# Nanobody substitutions against a pyridoxamine 5'-phosphate oxidase family protein

The site on this target, a pyridoxamine 5'-phosphate oxidase family protein from an Anaerolineae bacterium, mixes nonpolar helix surface with charged side chains and the polar backbone of a strand. A binder has to cover the greasy parts without stranding polar groups away from water. Every structure and binding outcome here comes from prediction, and nothing has been measured.

Target sequence: MASLTTLESLLARFAAAECSWISSVRPDGRVHSVPVWHVWTNGRAYIVTKDNAVKVGNIASNPNVVVALPDPFDPFIIEGVALLKQTISPEVAGFFKVKYDWDPANDTDYSTLIEIRVNKVLAWGKHGDGRWTAADIAGLYAS

Starting nanobody: DVQLVESGGGLVQPGGSLRLSCAASESTFSGYLVAWYRQGPGEQRELVAVIGTRGNTLYADSVKGRFTISRDNAKNMVYLLMSNLRPEDTAVYYCNRLGGAPWGQGTQVTVSS

Numbering is sequential along each chain, with no antibody scheme applied. At the start, the binder's CDR1 lies against target A12 and R13, its CDR2 lies over target G94, V98 and D101 and reaches E18, and its CDR3 meets target A12, F95 and Y141. All substitutions are in the binder, and each mutant is made from and compared with the running best.

## 1. Positions 34 and 98

With V to M at position 34 and L to H at position 98, predicted binding is improved, and this becomes the running best. Binder L98 lies against target F95. Histidine keeps that contact, adds target T41 and hydrogen-bonds to the backbone of target W40, plausibly suiting a spot that is both aromatic and polar. Position 34 has no lasting contact either way. Binder L47 and V50 also settle against target F95, while binder N56 and G99 lose their hydrogen bonds to target V98 and Y141.

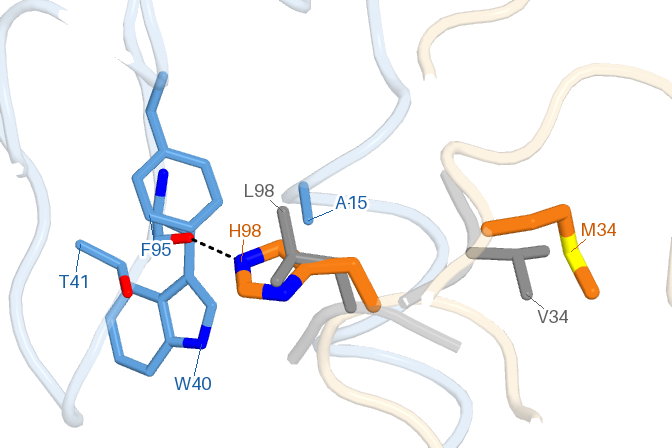
L to H at position 98 and V to M at position 34, with target A15, W40, T41 and F95; old side chains are gray, new ones orange and target residues blue. Each close-up shows one of several predicted models, with close polar atoms joined by dashes; only those that persist from model to model count as bonds in the text.

## 2. Positions 33, 58 and 98

L to P at position 33, L to Y at position 58 and H to L at position 98 leave predicted binding greatly reduced. The mutant cannot be placed reliably, so any explanation rests on the old contacts. Leucine cannot make the side-chain hydrogen bond of binder H98, tyrosine may crowd target G94 and F95, and proline may distort CDR1.

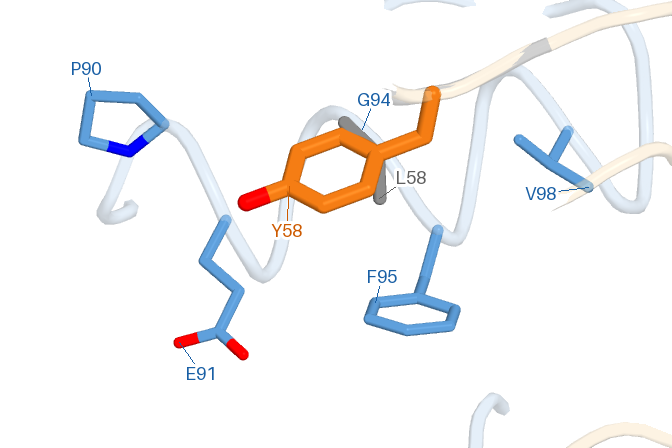
L to Y at position 58, overlaid on the earlier pose, with target P90, E91, G94, F95 and V98.

## 3. Positions 33 and 97

The mutant with L to F at position 33 and R to F at position 97 is expected to be a much weaker binder. Its placement is uncertain. Binder L33 only grazes target A15 and V98, and binder R97 rests on target A12. Rigid rings may fit poorly where these more flexible chains sit.

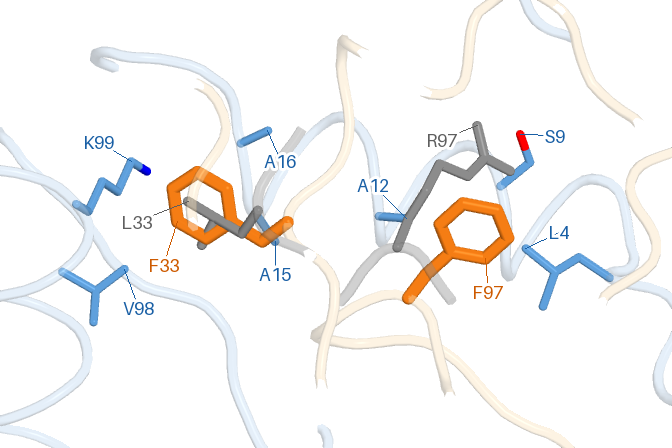
L to F at position 33 and R to F at position 97, with target L4, S9, A12, A15, A16, V98 and K99.

## 4. Positions 56, 58 and 99

After N to R at position 56, L to G at position 58 and G to Q at position 99, predicted binding is sharply reduced. No dependable complex emerges. Glycine removes the side chain covering target G94 and F95, and arginine brings length and charge beside target V98 and D101. Glutamine needs room where binder G99 skims target E8, L11, A12 and Y141.

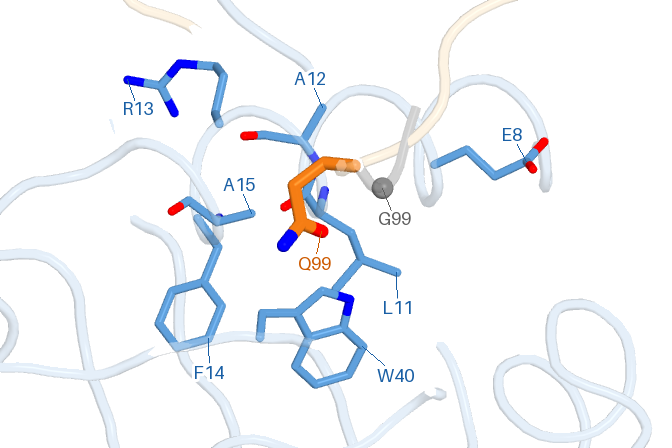
G to Q at position 99, overlaid on the earlier pose, with target E8, L11, A12, R13, F14, A15 and W40.

## 5. Positions 58, 98 and 100

Combining L to Y at position 58, H to L at position 98 and G to D at position 100 gives a much weaker predicted binder. The pose is unresolved. The first two substitutions repeat those in mutant 2, and the aspartate puts a negative charge near target E8, which could repel it.

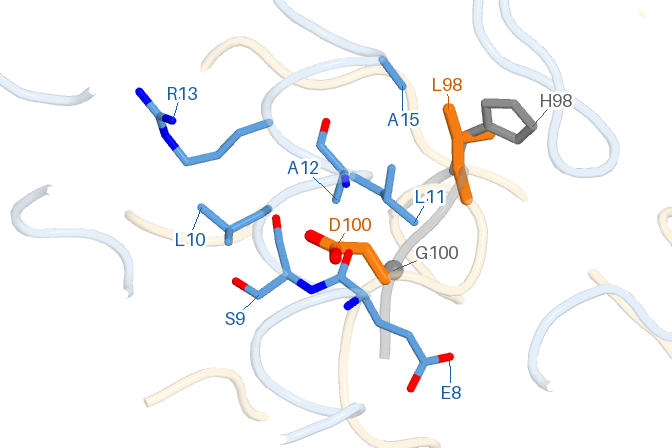
H to L at position 98 and G to D at position 100, overlaid on the earlier pose, with target E8, S9, L10, L11, A12, R13 and A15.

## 6. Positions 58 and 101

With L to K at position 58 and A to Y at position 101, predicted binding is reduced. Binder K58 keeps the leucine's contacts with target G94 and F95, reaches target V98 and forms a salt bridge with target E91. Binder Y101 touches target E8, as alanine does. The contacts do not explain the loss, though an exposed salt bridge often barely repays the cost of shedding water.

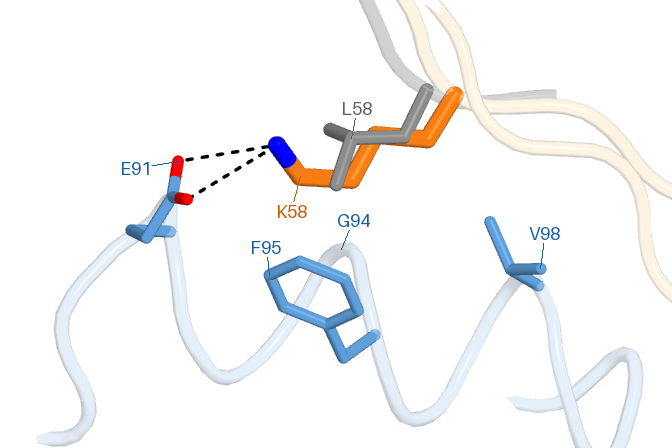
L to K at position 58, with target E91, G94, F95 and V98.

## 7. Positions 51 and 99

I to L at position 51 and G to K at position 99 make this an expected much weaker binder, with no trustworthy pose. Binder I51 only brushes target V98. Lysine, like the earlier glutamine, may be too large for the space that binder G99 occupies near target Y141.

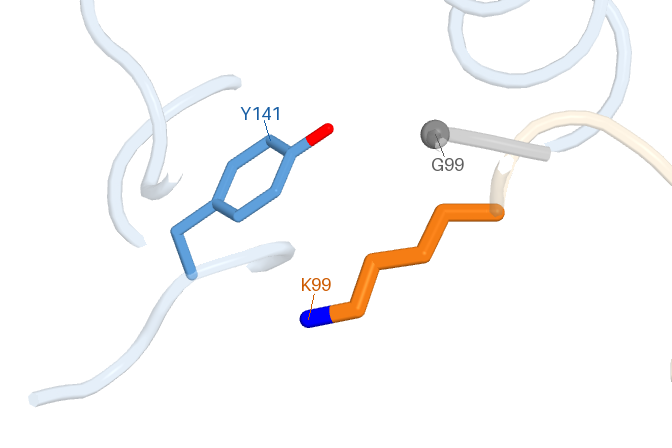
G to K at position 99, overlaid on the earlier pose, with target Y141.

## 8. Positions 29 and 56

With F to L at position 29 and N to I at position 56, the mutant is expected to be a stronger binder and becomes the running best. Binder I56 keeps the asparagine's contacts with target V98 and D101 and adds target K97. A branched hydrocarbon plausibly suits the valine and the lysine's nonpolar stem. Position 29 stays off the interface, but an indirect effect is possible. Binder G99 regains its backbone hydrogen bond to target Y141, binder P102 meets target T5, and binder A101 eases off target E8.

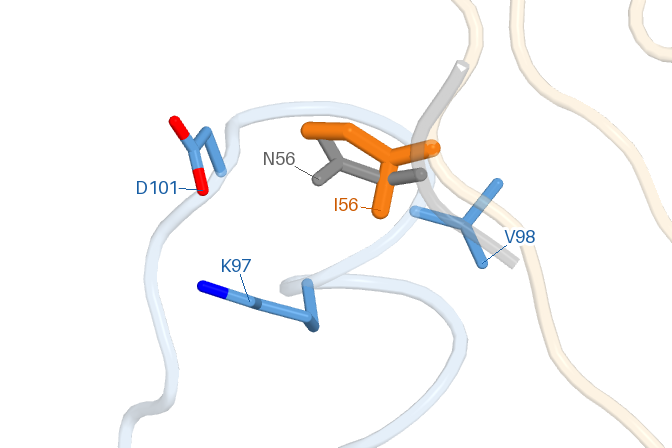
N to I at position 56, with target K97, V98 and D101.

## 9. Positions 32, 98 and 100

Predicted binding is greatly reduced by Y to W at position 32, H to V at position 98 and G to R at position 100. The model finds no reliable arrangement. Valine gives up the histidine's hydrogen bond to target W40, tryptophan may overfill the spot against target A12 and R13, and arginine adds bulk near target E8, S9 and A12.

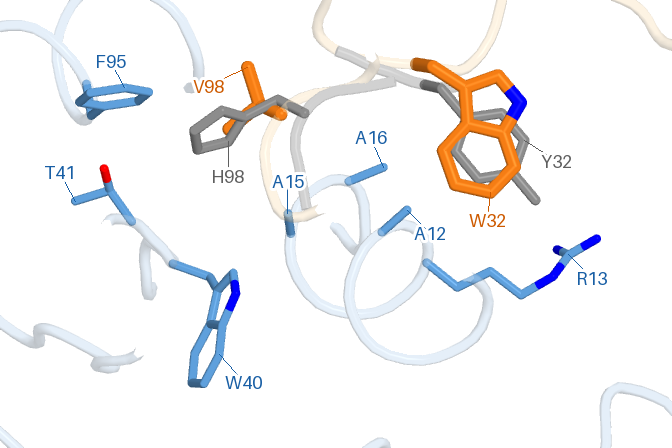
H to V at position 98 and Y to W at position 32, with target A12, R13, A15, A16, W40, T41 and F95.

## 10. Positions 56 and 100

I to R at position 56 with G to D at position 100 yields a far weaker predicted binder, whose pose is undetermined. Arginine could in principle pair with target D101, but it also brings like charge toward target K97. Since aspartate and arginine at binder position 100 both accompany losses, losing glycine's small size or flexibility may matter more than charge.

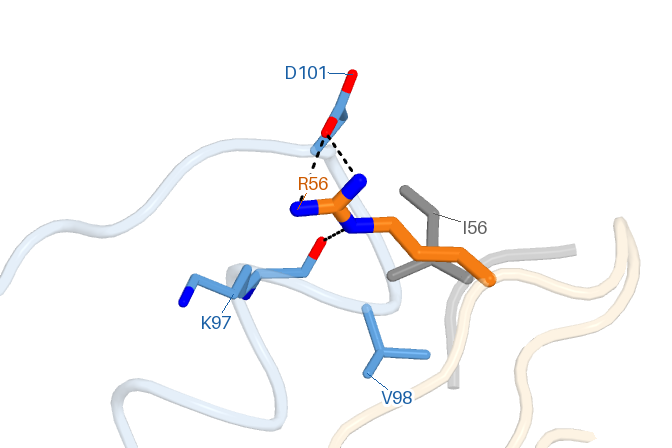
I to R at position 56, with target K97, V98 and D101.

## 11. Positions 32 and 58

For Y to D at position 32 and L to R at position 58, predicted binding is strongly reduced. Binder D32 loses the tyrosine's contacts with target A12 and R13 and merely grazes target A16. Binder R58 keeps target G94 and reaches E91 but leaves F95 and V98. Binder V50 picks up target V98, which apparently cannot offset the lost nonpolar cover on both helices.

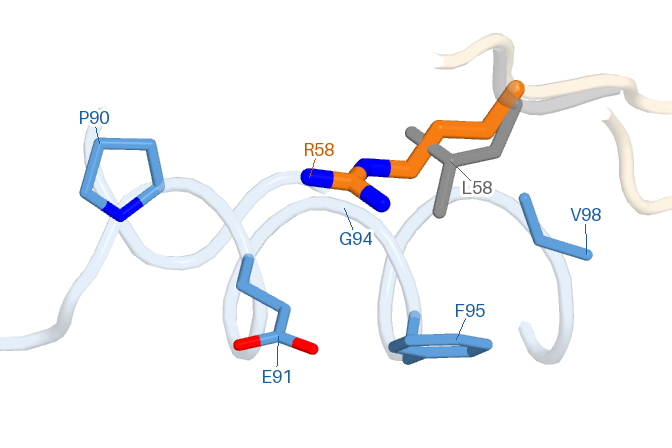
L to R at position 58, with target P90, E91, G94, F95 and V98.

## 12. Positions 56 and 99

The mutant carrying I to N at position 56 and G to D at position 99 is expected to bind much more weakly. It has no credible placement. Asparagine is already tolerated in earlier designs, so suspicion falls mainly on the aspartate, which may dislodge the binder backbone from its hydrogen bond to target Y141.

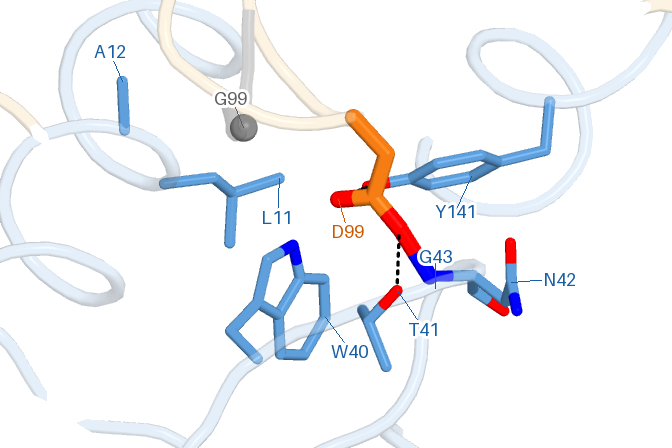
G to D at position 99, with target L11, A12, W40, T41, N42, G43 and Y141.

## 13. Positions 52 and 58

G to L at position 52 and L to E at position 58 leave predicted binding much reduced, and the complex is poorly defined. Binder G52 skims target V98 and may have no room for a side chain. Glutamate puts charge over target G94, F95 and V98, close to the like-charged E91.

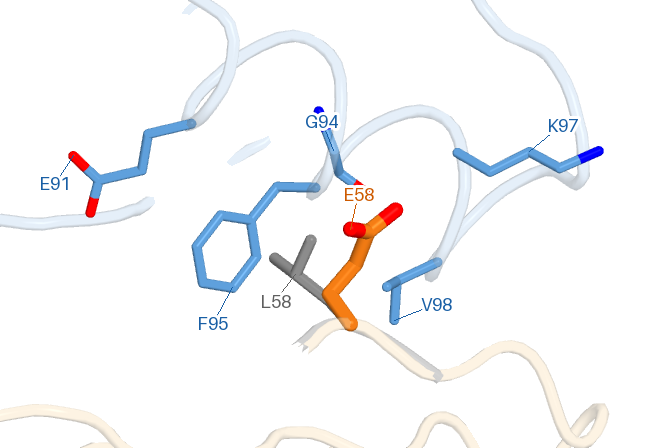
L to E at position 58, overlaid on the earlier pose, with target E91, G94, F95, K97 and V98.

## 14. Positions 56 and 100

With I to W at position 56 and G to N at position 100, a much weaker binder is expected. The pose is again uncertain. Tryptophan is nonpolar but may be too broad for the surface of target K97, V98 and D101, and asparagine may crowd or stiffen CDR3.

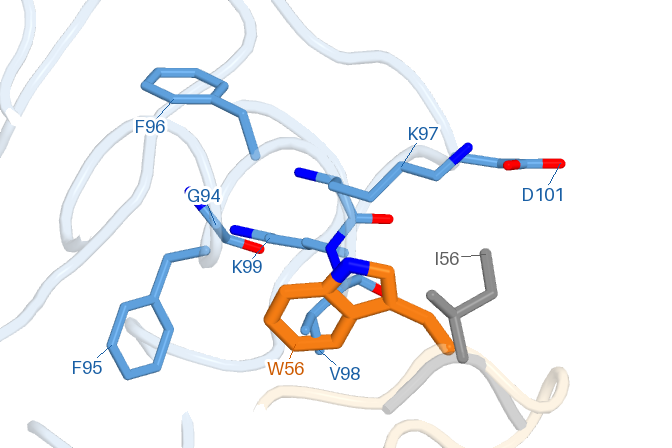
I to W at position 56, overlaid on the earlier pose, with target G94, F95, F96, K97, V98, K99 and D101.

## 15. Positions 54, 57 and 101

With R to K at position 54, T to P at position 57 and A to G at position 101, predicted binding is improved, making this the running best. Binder R54 by now touches target Y100 and hydrogen-bonds to its backbone, whereas K54 has no lasting contact. Binder positions 57 and 101 still only brush target V98 and E8, respectively. These contacts do not explain the gain, but the loops may be settling differently. Binder V50 gains target V98, and the hydrogen bond to target W40 passes from binder H98 to the G99 backbone. Binder H98 now meets target T41 through a hydrogen bond in place of packing.

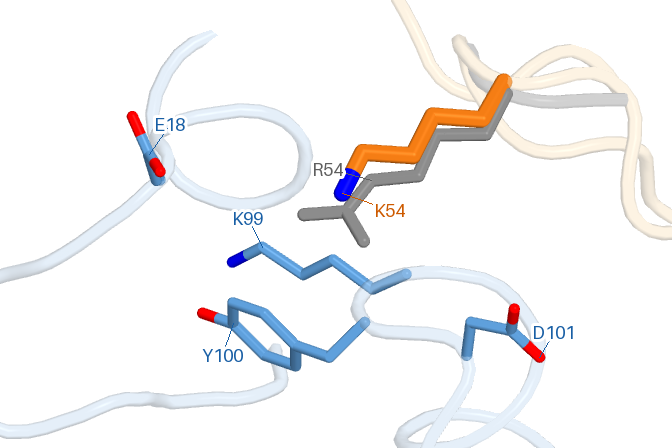
R to K at position 54, with target E18, K99, Y100 and D101.

## 16. Positions 98 and 99

After H to Y at position 98 and G to V at position 99, predicted binding is greatly reduced. Binder Y98 preserves the hydrogen bond to target T41 and the contact with F95. Binder V99 presses against target E8, L11 and A12 but loses glycine's backbone hydrogen bonds to target W40 and Y141, the likeliest cost. Binder R97 gains a salt bridge with target E8, which binder P102 also touches, while binder Y32 leaves target R13 and binder V50 leaves target V98.

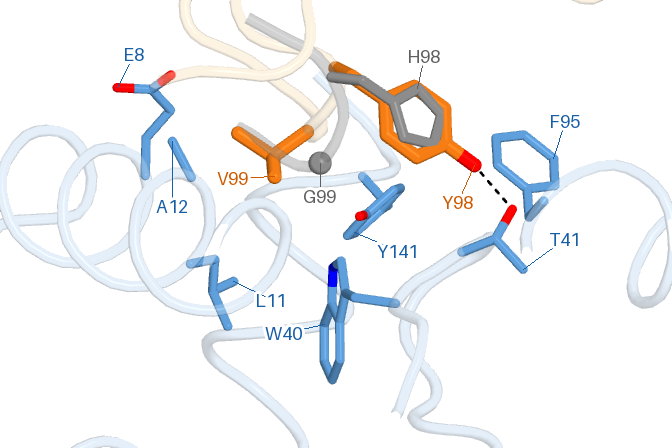
G to V at position 99 and H to Y at position 98, with target E8, L11, A12, W40, T41, F95 and Y141.

## 17. Positions 56, 58 and 101

I to L at position 56, L to F at position 58 and G to A at position 101 produce a far weaker predicted binder. Binder L56 loses target K97, and binder F58 trades target F95 for E91. Binder A101 only grazes the target, while binder H98 recovers its hydrogen bond to target W40 and its packing against T41. All the new side chains are nonpolar, which suggests that shape matters as well as greasiness.

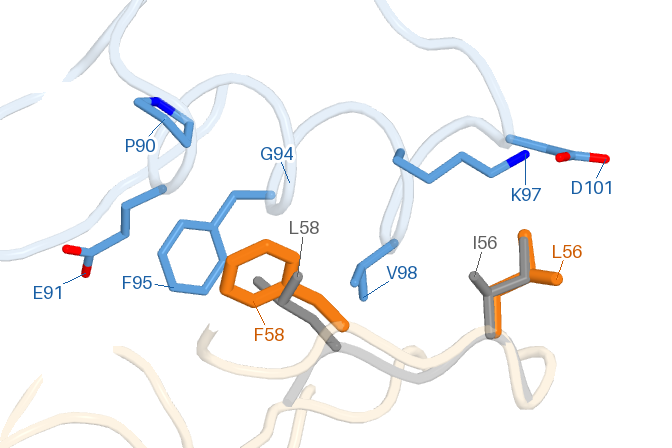
L to F at position 58 and I to L at position 56, with target P90, E91, G94, F95, K97, V98 and D101.

## The best design and what the target wants

Mutant 15, which also carries the substitutions of mutants 1 and 8, is the best overall. Its interface is modelled with confidence, and it is expected to be a much stronger binder than the start.

Final nanobody: DVQLVESGGGLVQPGGSLRLSCAASESTLSGYLMAWYRQGPGEQRELVAVIGTKGIPLYADSVKGRFTISRDNAKNMVYLLMSNLRPEDTAVYYCNRHGGGPWGQGTQVTVSS

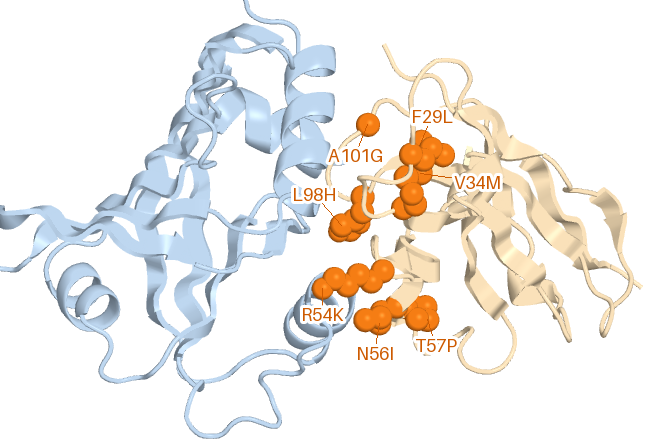
The final complex, with the target pale blue, the binder pale orange and side chains that differ from the start as orange spheres.

No substitution is tested alone, so these preferences are inferences. The predictions favor medium-sized aliphatic side chains over target G94, F95, K97 and V98, supplied by binder L47, V50, I56 and L58. At binder position 98 they favor histidine, which can lie against target F95 while hydrogen-bonding to T41. Beside it they favor glycine at position 99, whose backbone reaches target W40 and Y141, and another glycine at position 100. On the target's N-terminal helix, binder Y32 covers A12 and R13, binder L33 meets A15, binder R97 lies along A12 and hydrogen-bonds to S9, and binder P102 touches T5.

The predictions argue against any side chain at binder positions 99 and 100, against charged or aromatic residues at 56 and 58, and against replacing the tyrosine at 32. New salt bridges with target E8 or E91 appear only in weaker predicted binders, so the modelled preference is for close nonpolar fit and well-placed hydrogen bonds over added charge pairs.